Target, an endonuclease domain-containing protein from Caulobacteraceae: MKAPALTTKRARALRARMSLPEVLLWRGLRGGRLADCKFRRQHPLGPYILDFYCDALKLALEIDGAGHDHPDNLRHDTRRDAWLASQGVRVIRIPAKAVLDNPDGVLLWLEETLRA

Starting design, a 94-residue minibinder: GNELVRTVAEVDLLGVDSDADIESTELDVNGERVPHSILFYLRLPDKLRVVFQFRARRRVVEAPGFRVVARVRLKSGRVVVAEAIKVQIRPPRR

This is the structural model for those sequences.
């Protein structure tokens, strides 16, 4: 699936800046460190930009409340979730507070979930 | 087993589409309200799985009859009550 050119440009800009919860989570995801799954950051898919995406698993990890000031971030978007489901993409949504409070715990339990 | 251990409970909320619909959560362990946090949400067909973290004594978690029940208030005013489908003790945080 190839994102529109504007979405691709926005994804590149977002990858240049990471919030603290994104940094903490990425440290445990990068380089296949979580269950040997290759995650990509700020991955464009269709009309959306996914926080972290693993194509092998069709899995998106989305940090909720990460502080991105995008017009669509003011609401949880059920259209986004429905569209992702229609593409066979599963979503795990992670509160930013959970990552800030206990990033190792989040990563540990994500790994347990992925190995099941 | 009298030490407090970090414990994770998975609870399925039937008929809940999104974590955005949730206003508040309460967690009862053997009928007693406990402090908790949420590690993450997993969207599944026709339900939302919520992964709760809390502390409990090891002997309580390992005893037969151990039960975890979540009470989840939705922004609509609806309350969903569900028992955990899976409970696990986690190792200490590094």
């Amino acid at each position: 699936m190839k994102a529109p050119a504007l979405t691709t440009k926005r994804a590149r800009a977002l990858r240049a800046r990471m919030s603290l919860p994104e940094v903490l989570l990425w440290r445990g995801l990068r380089g296949g460190r979580l269950a040997d799954c290759k995650f990509r950051r700020q991955h464009p898919l269709g009309p959306y930009i996914l926080d972290f995406y693993c194509d092998a698993l069709k899995l998106a990890l989305e940090i909720d409340g990460a502080g991105h000031d995008h017009p669509d971030n003011l609401r949880h978007d059920t259209r986004r979730d429905a569209w992702l489901a229609s593409q066979g993409v599963r979503v795990i949504r992670i509160p930013a507070k959970a990552v800030l409070d206990n990033p190792d715990g989040v990563l540990l339990w994500l790994e347990e979930t992925l190995r099941a | 087993g009298n030490e407090l251990v970090r414990t994770v409970a998975e609870v399925d909320l039937l008929g809940v589409d999104s974590d955005a619909d949730i206003e508040s959560t309460e967690l009862d362990v053997n009928g007693e309200r406990v402090p908790h946090s949420i590690l993450f949400y997993l969207r599944l067909p026709d339900k939302l799985r919520v992964v709760f973290q809390f502390r409990a004594r090891r002997r309580v978690v390992e005893a037969p009859g151990f039960r975890v029940v979540a009470r989840v208030r939705l922004k609509s005013g609806r309350v969903v009550v569900a028992e955990a489908i899976k409970v696990q003790i986690r190792p200490p945080r590094r």

The target site combines a strand, including V91 to P95, with a helical surface around G105, L108 and W109. The binder's third strand pairs with the target strand through backbone hydrogen bonds, and side chains from several binder strands gather around target W109. All structures and binding effects here are computed, not measured.

Problem: What follows from F40Y, in the binder's third strand?

Solution: Predicted affinity falls sharply. F40 lies against target I92, I94, W109 and L110. The variant cannot be placed reliably on the target, so it is only an inference that the added hydroxyl fits this hydrophobic patch poorly.

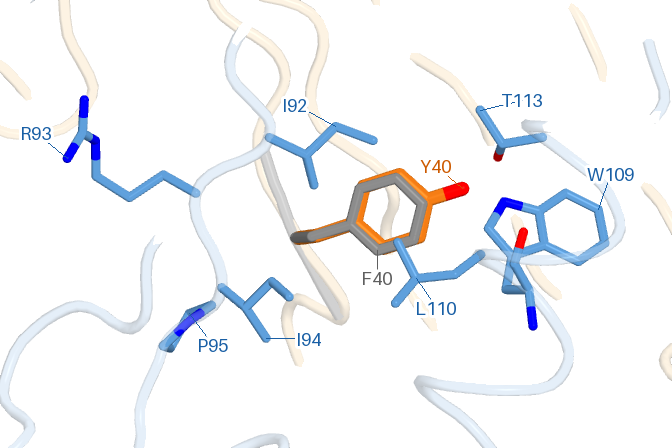
F40Y, overlaid on the earlier pose, with the old side chain gray, the new one orange and target residues, including I92, I94 and W109, blue. In every panel, a dashed line is a polar contact in that particular model; the discussion ignores those that don't recur across predictions.

Problem: How does the binder loop substitution A20T fare?

Solution: Predicted binding is essentially unchanged. A20 has no stable contact, and threonine only grazes target R93, apparently too lightly to matter. Alanine stays.

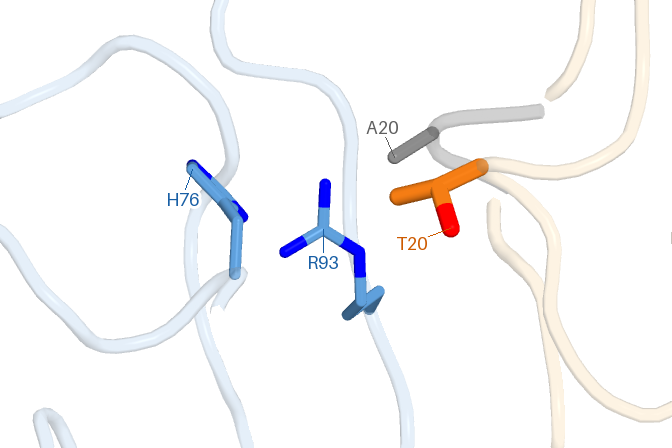
A20T with target H76 and R93.

Problem: What does R43L do in the binder's third strand?

Solution: It comes out far ahead in the prediction. Arginine forms a salt bridge with target D81 and a hydrogen bond to its backbone. Leucine gives up both, but rests against target D81, V91 and R93 and keeps the backbone pairing with V91. Binder L42 also gains contact with target T113, while binder E10 and V51 lose theirs with W109. Nonpolar packing seems to be worth more here than the charge pair. This variant becomes the parent sequence.

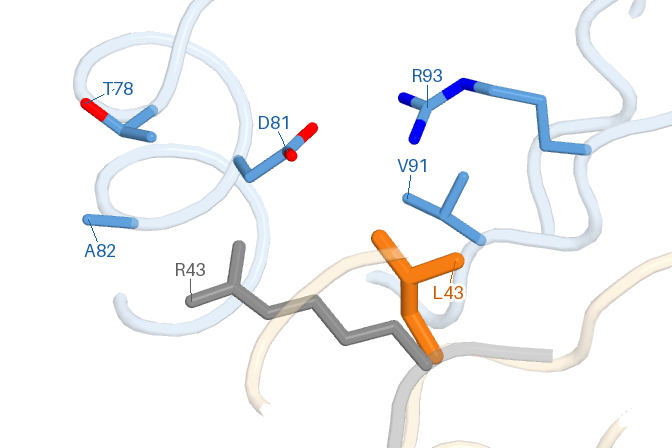
R43L with target D81, V91 and R93.

Problem: How does Q88Y, in the binder's seventh strand, compare with the parent sequence?

Solution: It is a much poorer predicted binder. Both side chains touch target W109, so the ring adds no new partner, and binder L42 loses target T113. Tyrosine may be too bulky here, though the contacts hardly explain so large a drop.

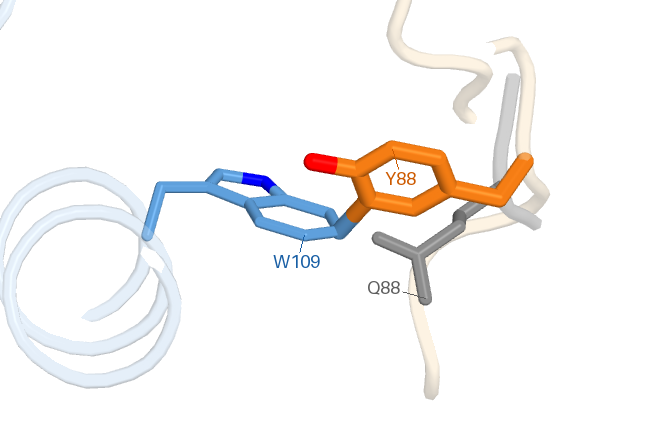
Q88Y with target W109.

Problem: What is the effect of P91E, in a binder loop?

Solution: Predicted binding is reduced. P91 has no stable target contact in the parent sequence. Glutamate only brushes target L108, and binder L42 parts from target T113. Proline may matter because it restrains the loop's backbone.

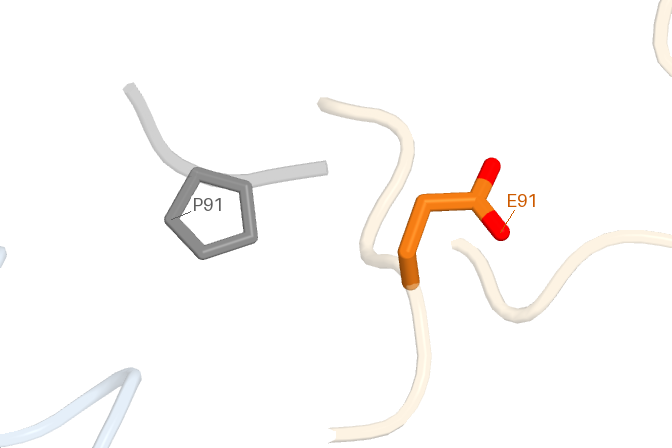
P91E, with the earlier binder overlaid on the new pose.

Problem: What about P91L at the same position?

Solution: This variant comes out far behind in the prediction. Leucine is chemically suited to target L108 but scarcely reaches it, and binder L42 again loses target T113. A hydrophobic side chain apparently cannot replace the proline ring.

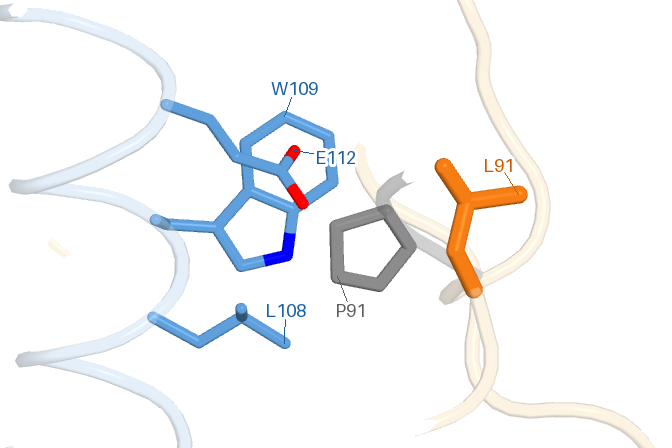
P91L with target L108, W109 and E112.

Problem: What does F40Y do now that the binder carries L43?

Solution: It is predicted to weaken binding. Tyrosine keeps all four packing partners of phenylalanine and adds hydrogen bonds to target W109 and T113. Binder E10 and V51 regain target W109, while binder L42 loses T113. The extra bonds may not repay the cost of fitting a larger, more polar group here.

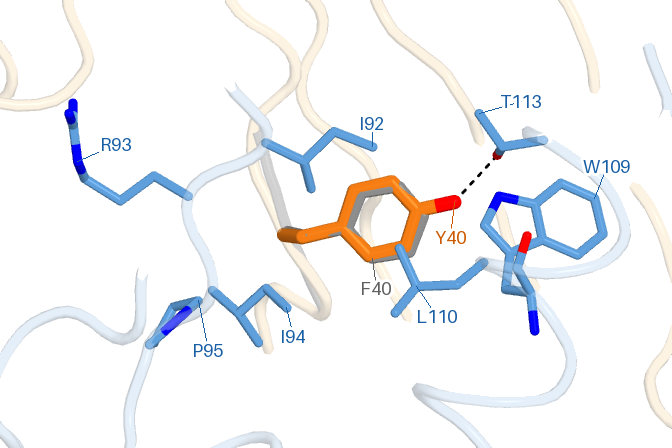
F40Y with target I92, I94, W109 and T113.

Problem: How does the binder respond to the loop substitution P91I?

Solution: Predicted affinity falls. Neither residue holds a target contact, so the contacts offer no explanation. With three replacements all behind proline, a role in loop shape is plausible.

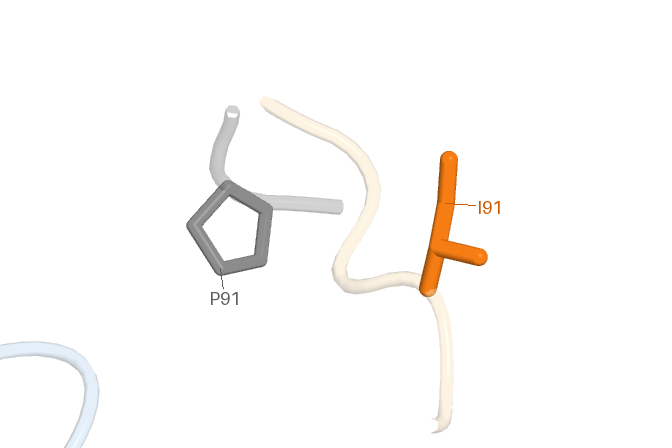
P91I, with the earlier binder superimposed on the new pose.

Problem: What happens with I38Q, in the binder's third strand?

Solution: Predicted binding is greatly reduced. Isoleucine sits against target P95, whereas polar glutamine only skims that nonpolar ring, and binder L42 loses target T113. Binder S18, A20 and V51 gain contacts with target D81, D77 and W109, respectively, but these apparently cannot replace the lost packing.

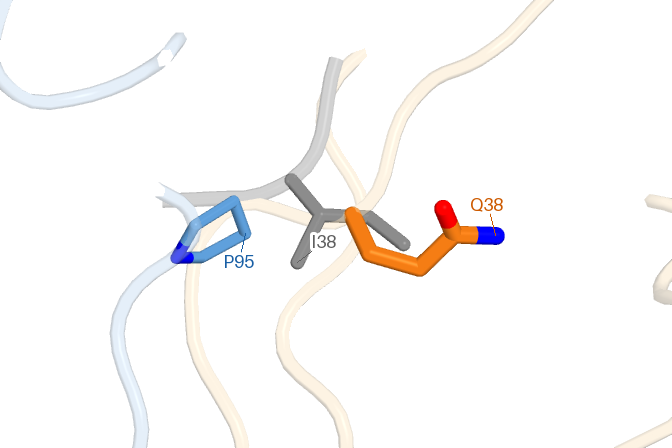
I38Q with target P95.

Problem: Where does the binder loop substitution R90Q rank?

Solution: It gives a better predicted binder. Arginine has no stable contact in the parent sequence, while glutamine settles against target W109, and binder R6 gains a hydrogen bond to target N102. A shorter, neutral side chain may lie more easily along this helix. Q90 joins L43 in the parent sequence.

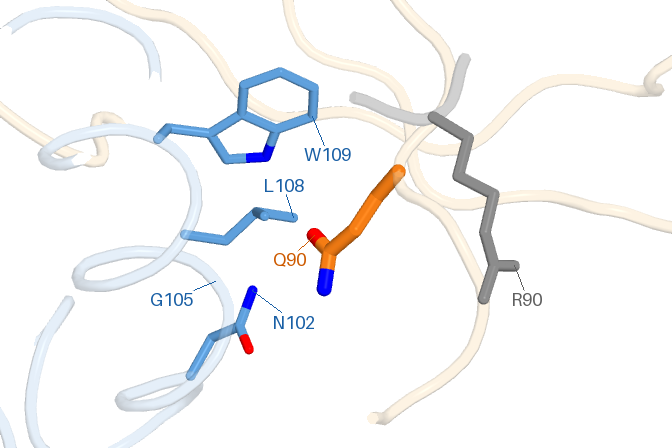
Binder R90Q with target N102, G105, L108 and W109.

Problem: What does Q90F do at that same binder position?

Solution: It comes out behind in the prediction. Phenylalanine touches target G105 and L108 as well as W109, but the hydrogen bond from binder R6 to target N102 disappears. Like arginine, the ring may be larger than this position comfortably allows.

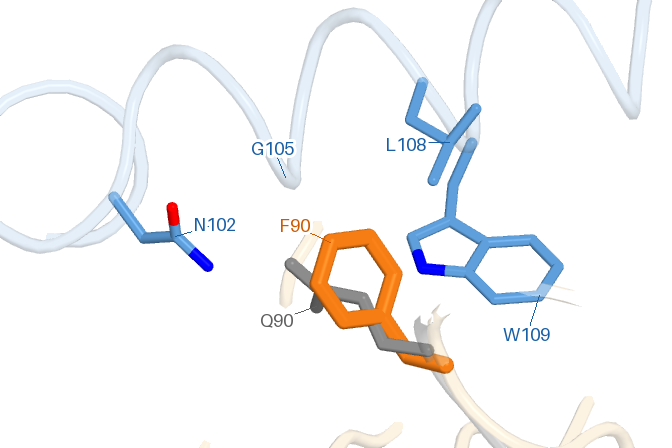
Q90F with target N102, G105, L108 and W109.

Problem: How does Y41R, in the binder's third strand, turn out?

Solution: Predicted affinity falls steeply. Tyrosine lies across target R93 and P95. Arginine keeps the backbone hydrogen bond and packing with R93 and adds a salt bridge to target D64, but it loses P95 and brings its positive charge close to that of R93. Binder L43 also loses its packing against target V91. Repulsion and lost packing probably outweigh the new charge pair.

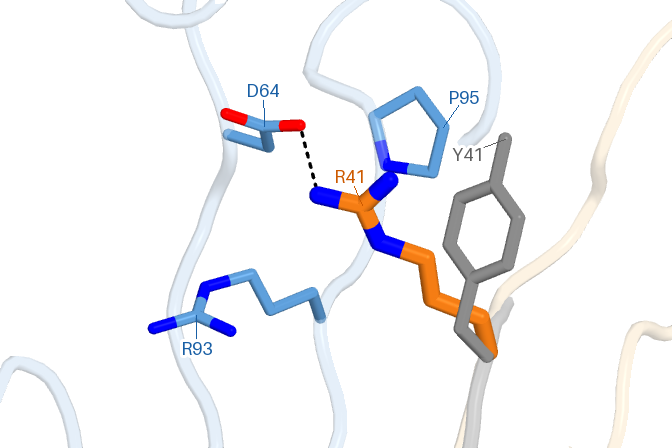
Y41R with target D64, R93 and P95.

Problem: What is the result of F40A, in the same strand?

Solution: It is predicted to strengthen binding. Alanine keeps only target W109 of phenylalanine's four partners, and a few contacts elsewhere go too. However, binder L42 now reaches W109, binder E10 hydrogen bonds to it, and binder I38 regains target P95. A small residue may let its neighbours settle closer, which also fits the poor showing of tyrosine. A40 enters the parent sequence.

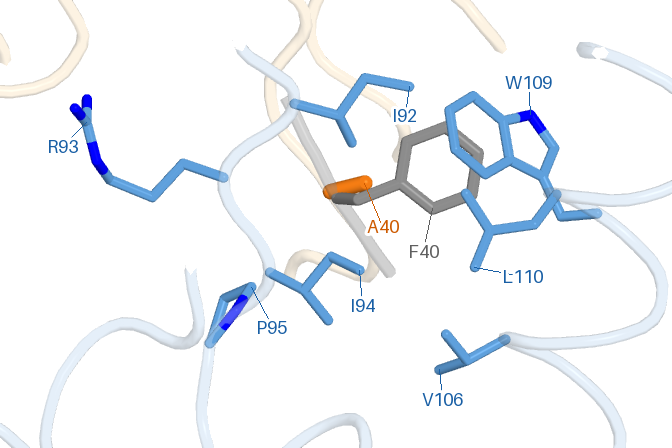
F40A with target I92, I94, W109 and L110.

Problem: What comes of E10R, in the binder's first strand?

Solution: The variant is a poorer predicted binder. Glutamate can accept a hydrogen bond from the ring NH of target W109, whereas arginine, a donor, finds no stable partner. That loss is a likely cause, along with lost binder contacts at target R93, N102 and V106.

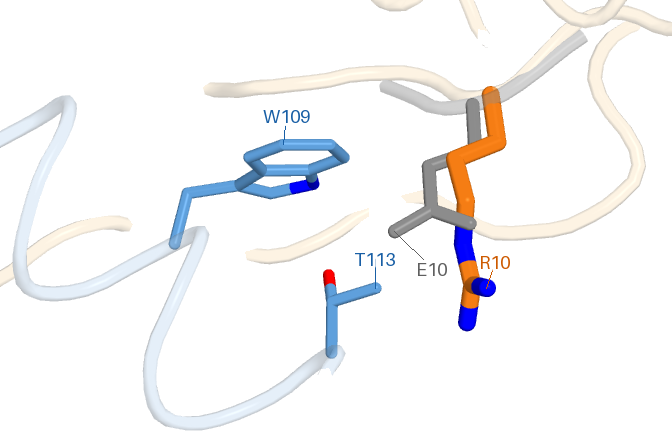
E10R with target W109 and T113.

Problem: How does K75A, in a binder loop, compare?

Solution: Predicted binding is about the same. Neither residue makes a lasting target contact, and lysine is retained.

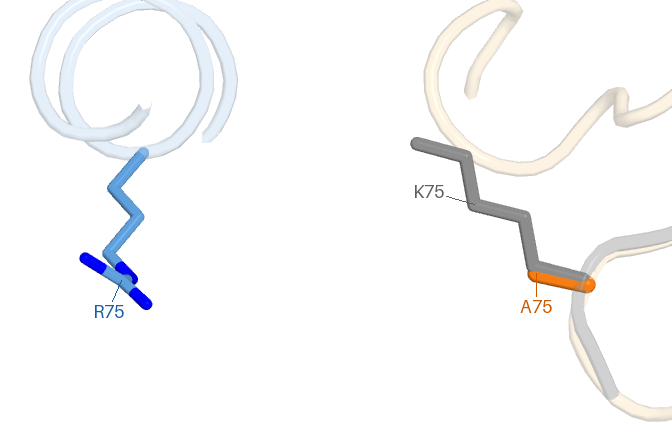
Binder K75A with target R75.

Problem: What does V51M do in the binder's fourth strand?

Solution: Predicted binding is reduced. Both residues touch target W109, but with methionine binder L42 no longer does, although binder R6 regains its hydrogen bond to target N102. The longer side chain may disturb the packing around the tryptophan.

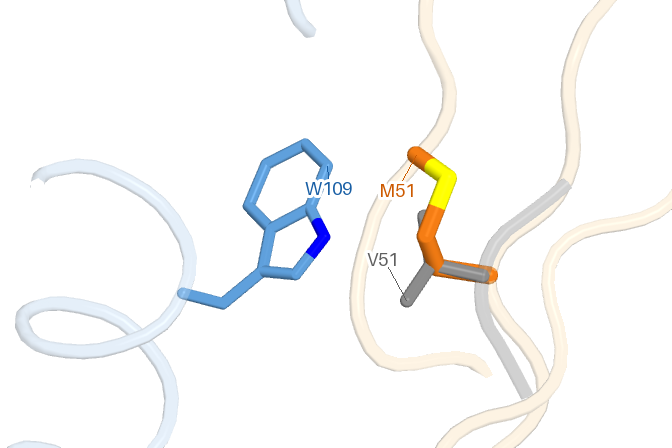
V51M with target W109.

Problem: What is the effect of R93K, in a binder loop?

Solution: It comes out roughly level in the prediction. Arginine hydrogen bonds to the backbone of target D101, while lysine only grazes target D104, so that bond seems to contribute little. The parent sequence stands.

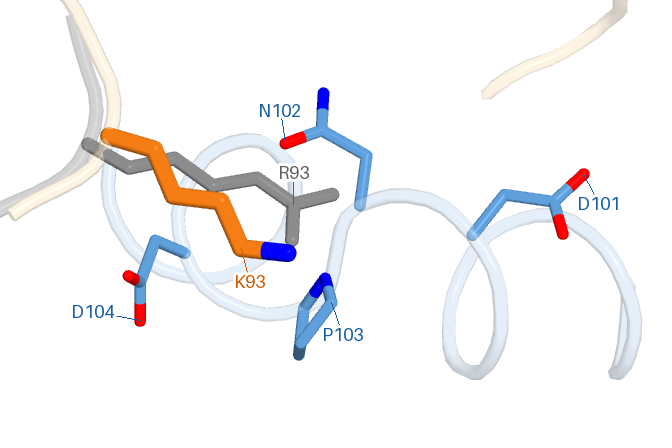
Binder R93K with target D101 and D104.

The best design overall carries F40A, R43L and R90Q, and is a far better predicted binder than the start: GNELVRTVAEVDLLGVDSDADIESTELDVNGERVPHSILAYLLLPDKLRVVFQFRARRRVVEAPGFRVVARVRLKSGRVVVAEAIKVQIQPPRR

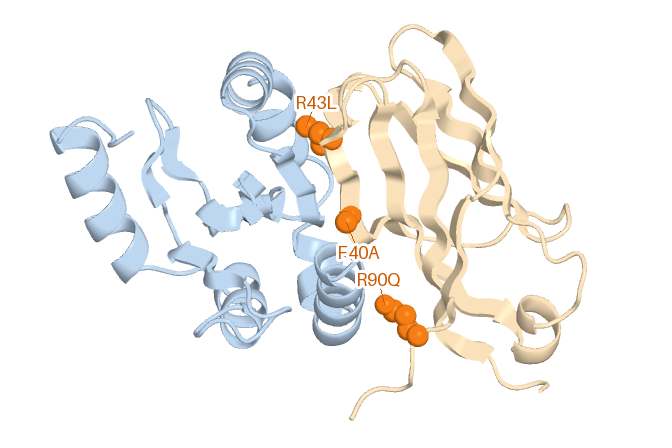
The final complex, with the target pale blue, the binder pale orange and the substituted side chains as orange spheres.

Against this target, the predictions favor a binder strand that pairs its backbone with target V91 and R93 and presents largely nonpolar side chains. On the binder, that means isoleucine at 38 for target P95, a small alanine at 40, tyrosine at 41 along target R93, and leucine at 43 against target D81 and V91. Target W109 is the other anchor, surrounded by binder L39, A40, L42 and a compact V51, with E10 as a hydrogen bond acceptor. Beside the target helix, the predictions prefer glutamine at binder positions 88 and 90, and proline at 91.

They disfavor arginine at binder positions 10, 41, 43 and 90, the aromatic rings tried at 40, 88 and 90, glutamine at 38 and methionine at 51. An added salt bridge, hydrogen bond or packing contact does not by itself raise predicted affinity, so judge each substitution by what happens to its neighbours as well.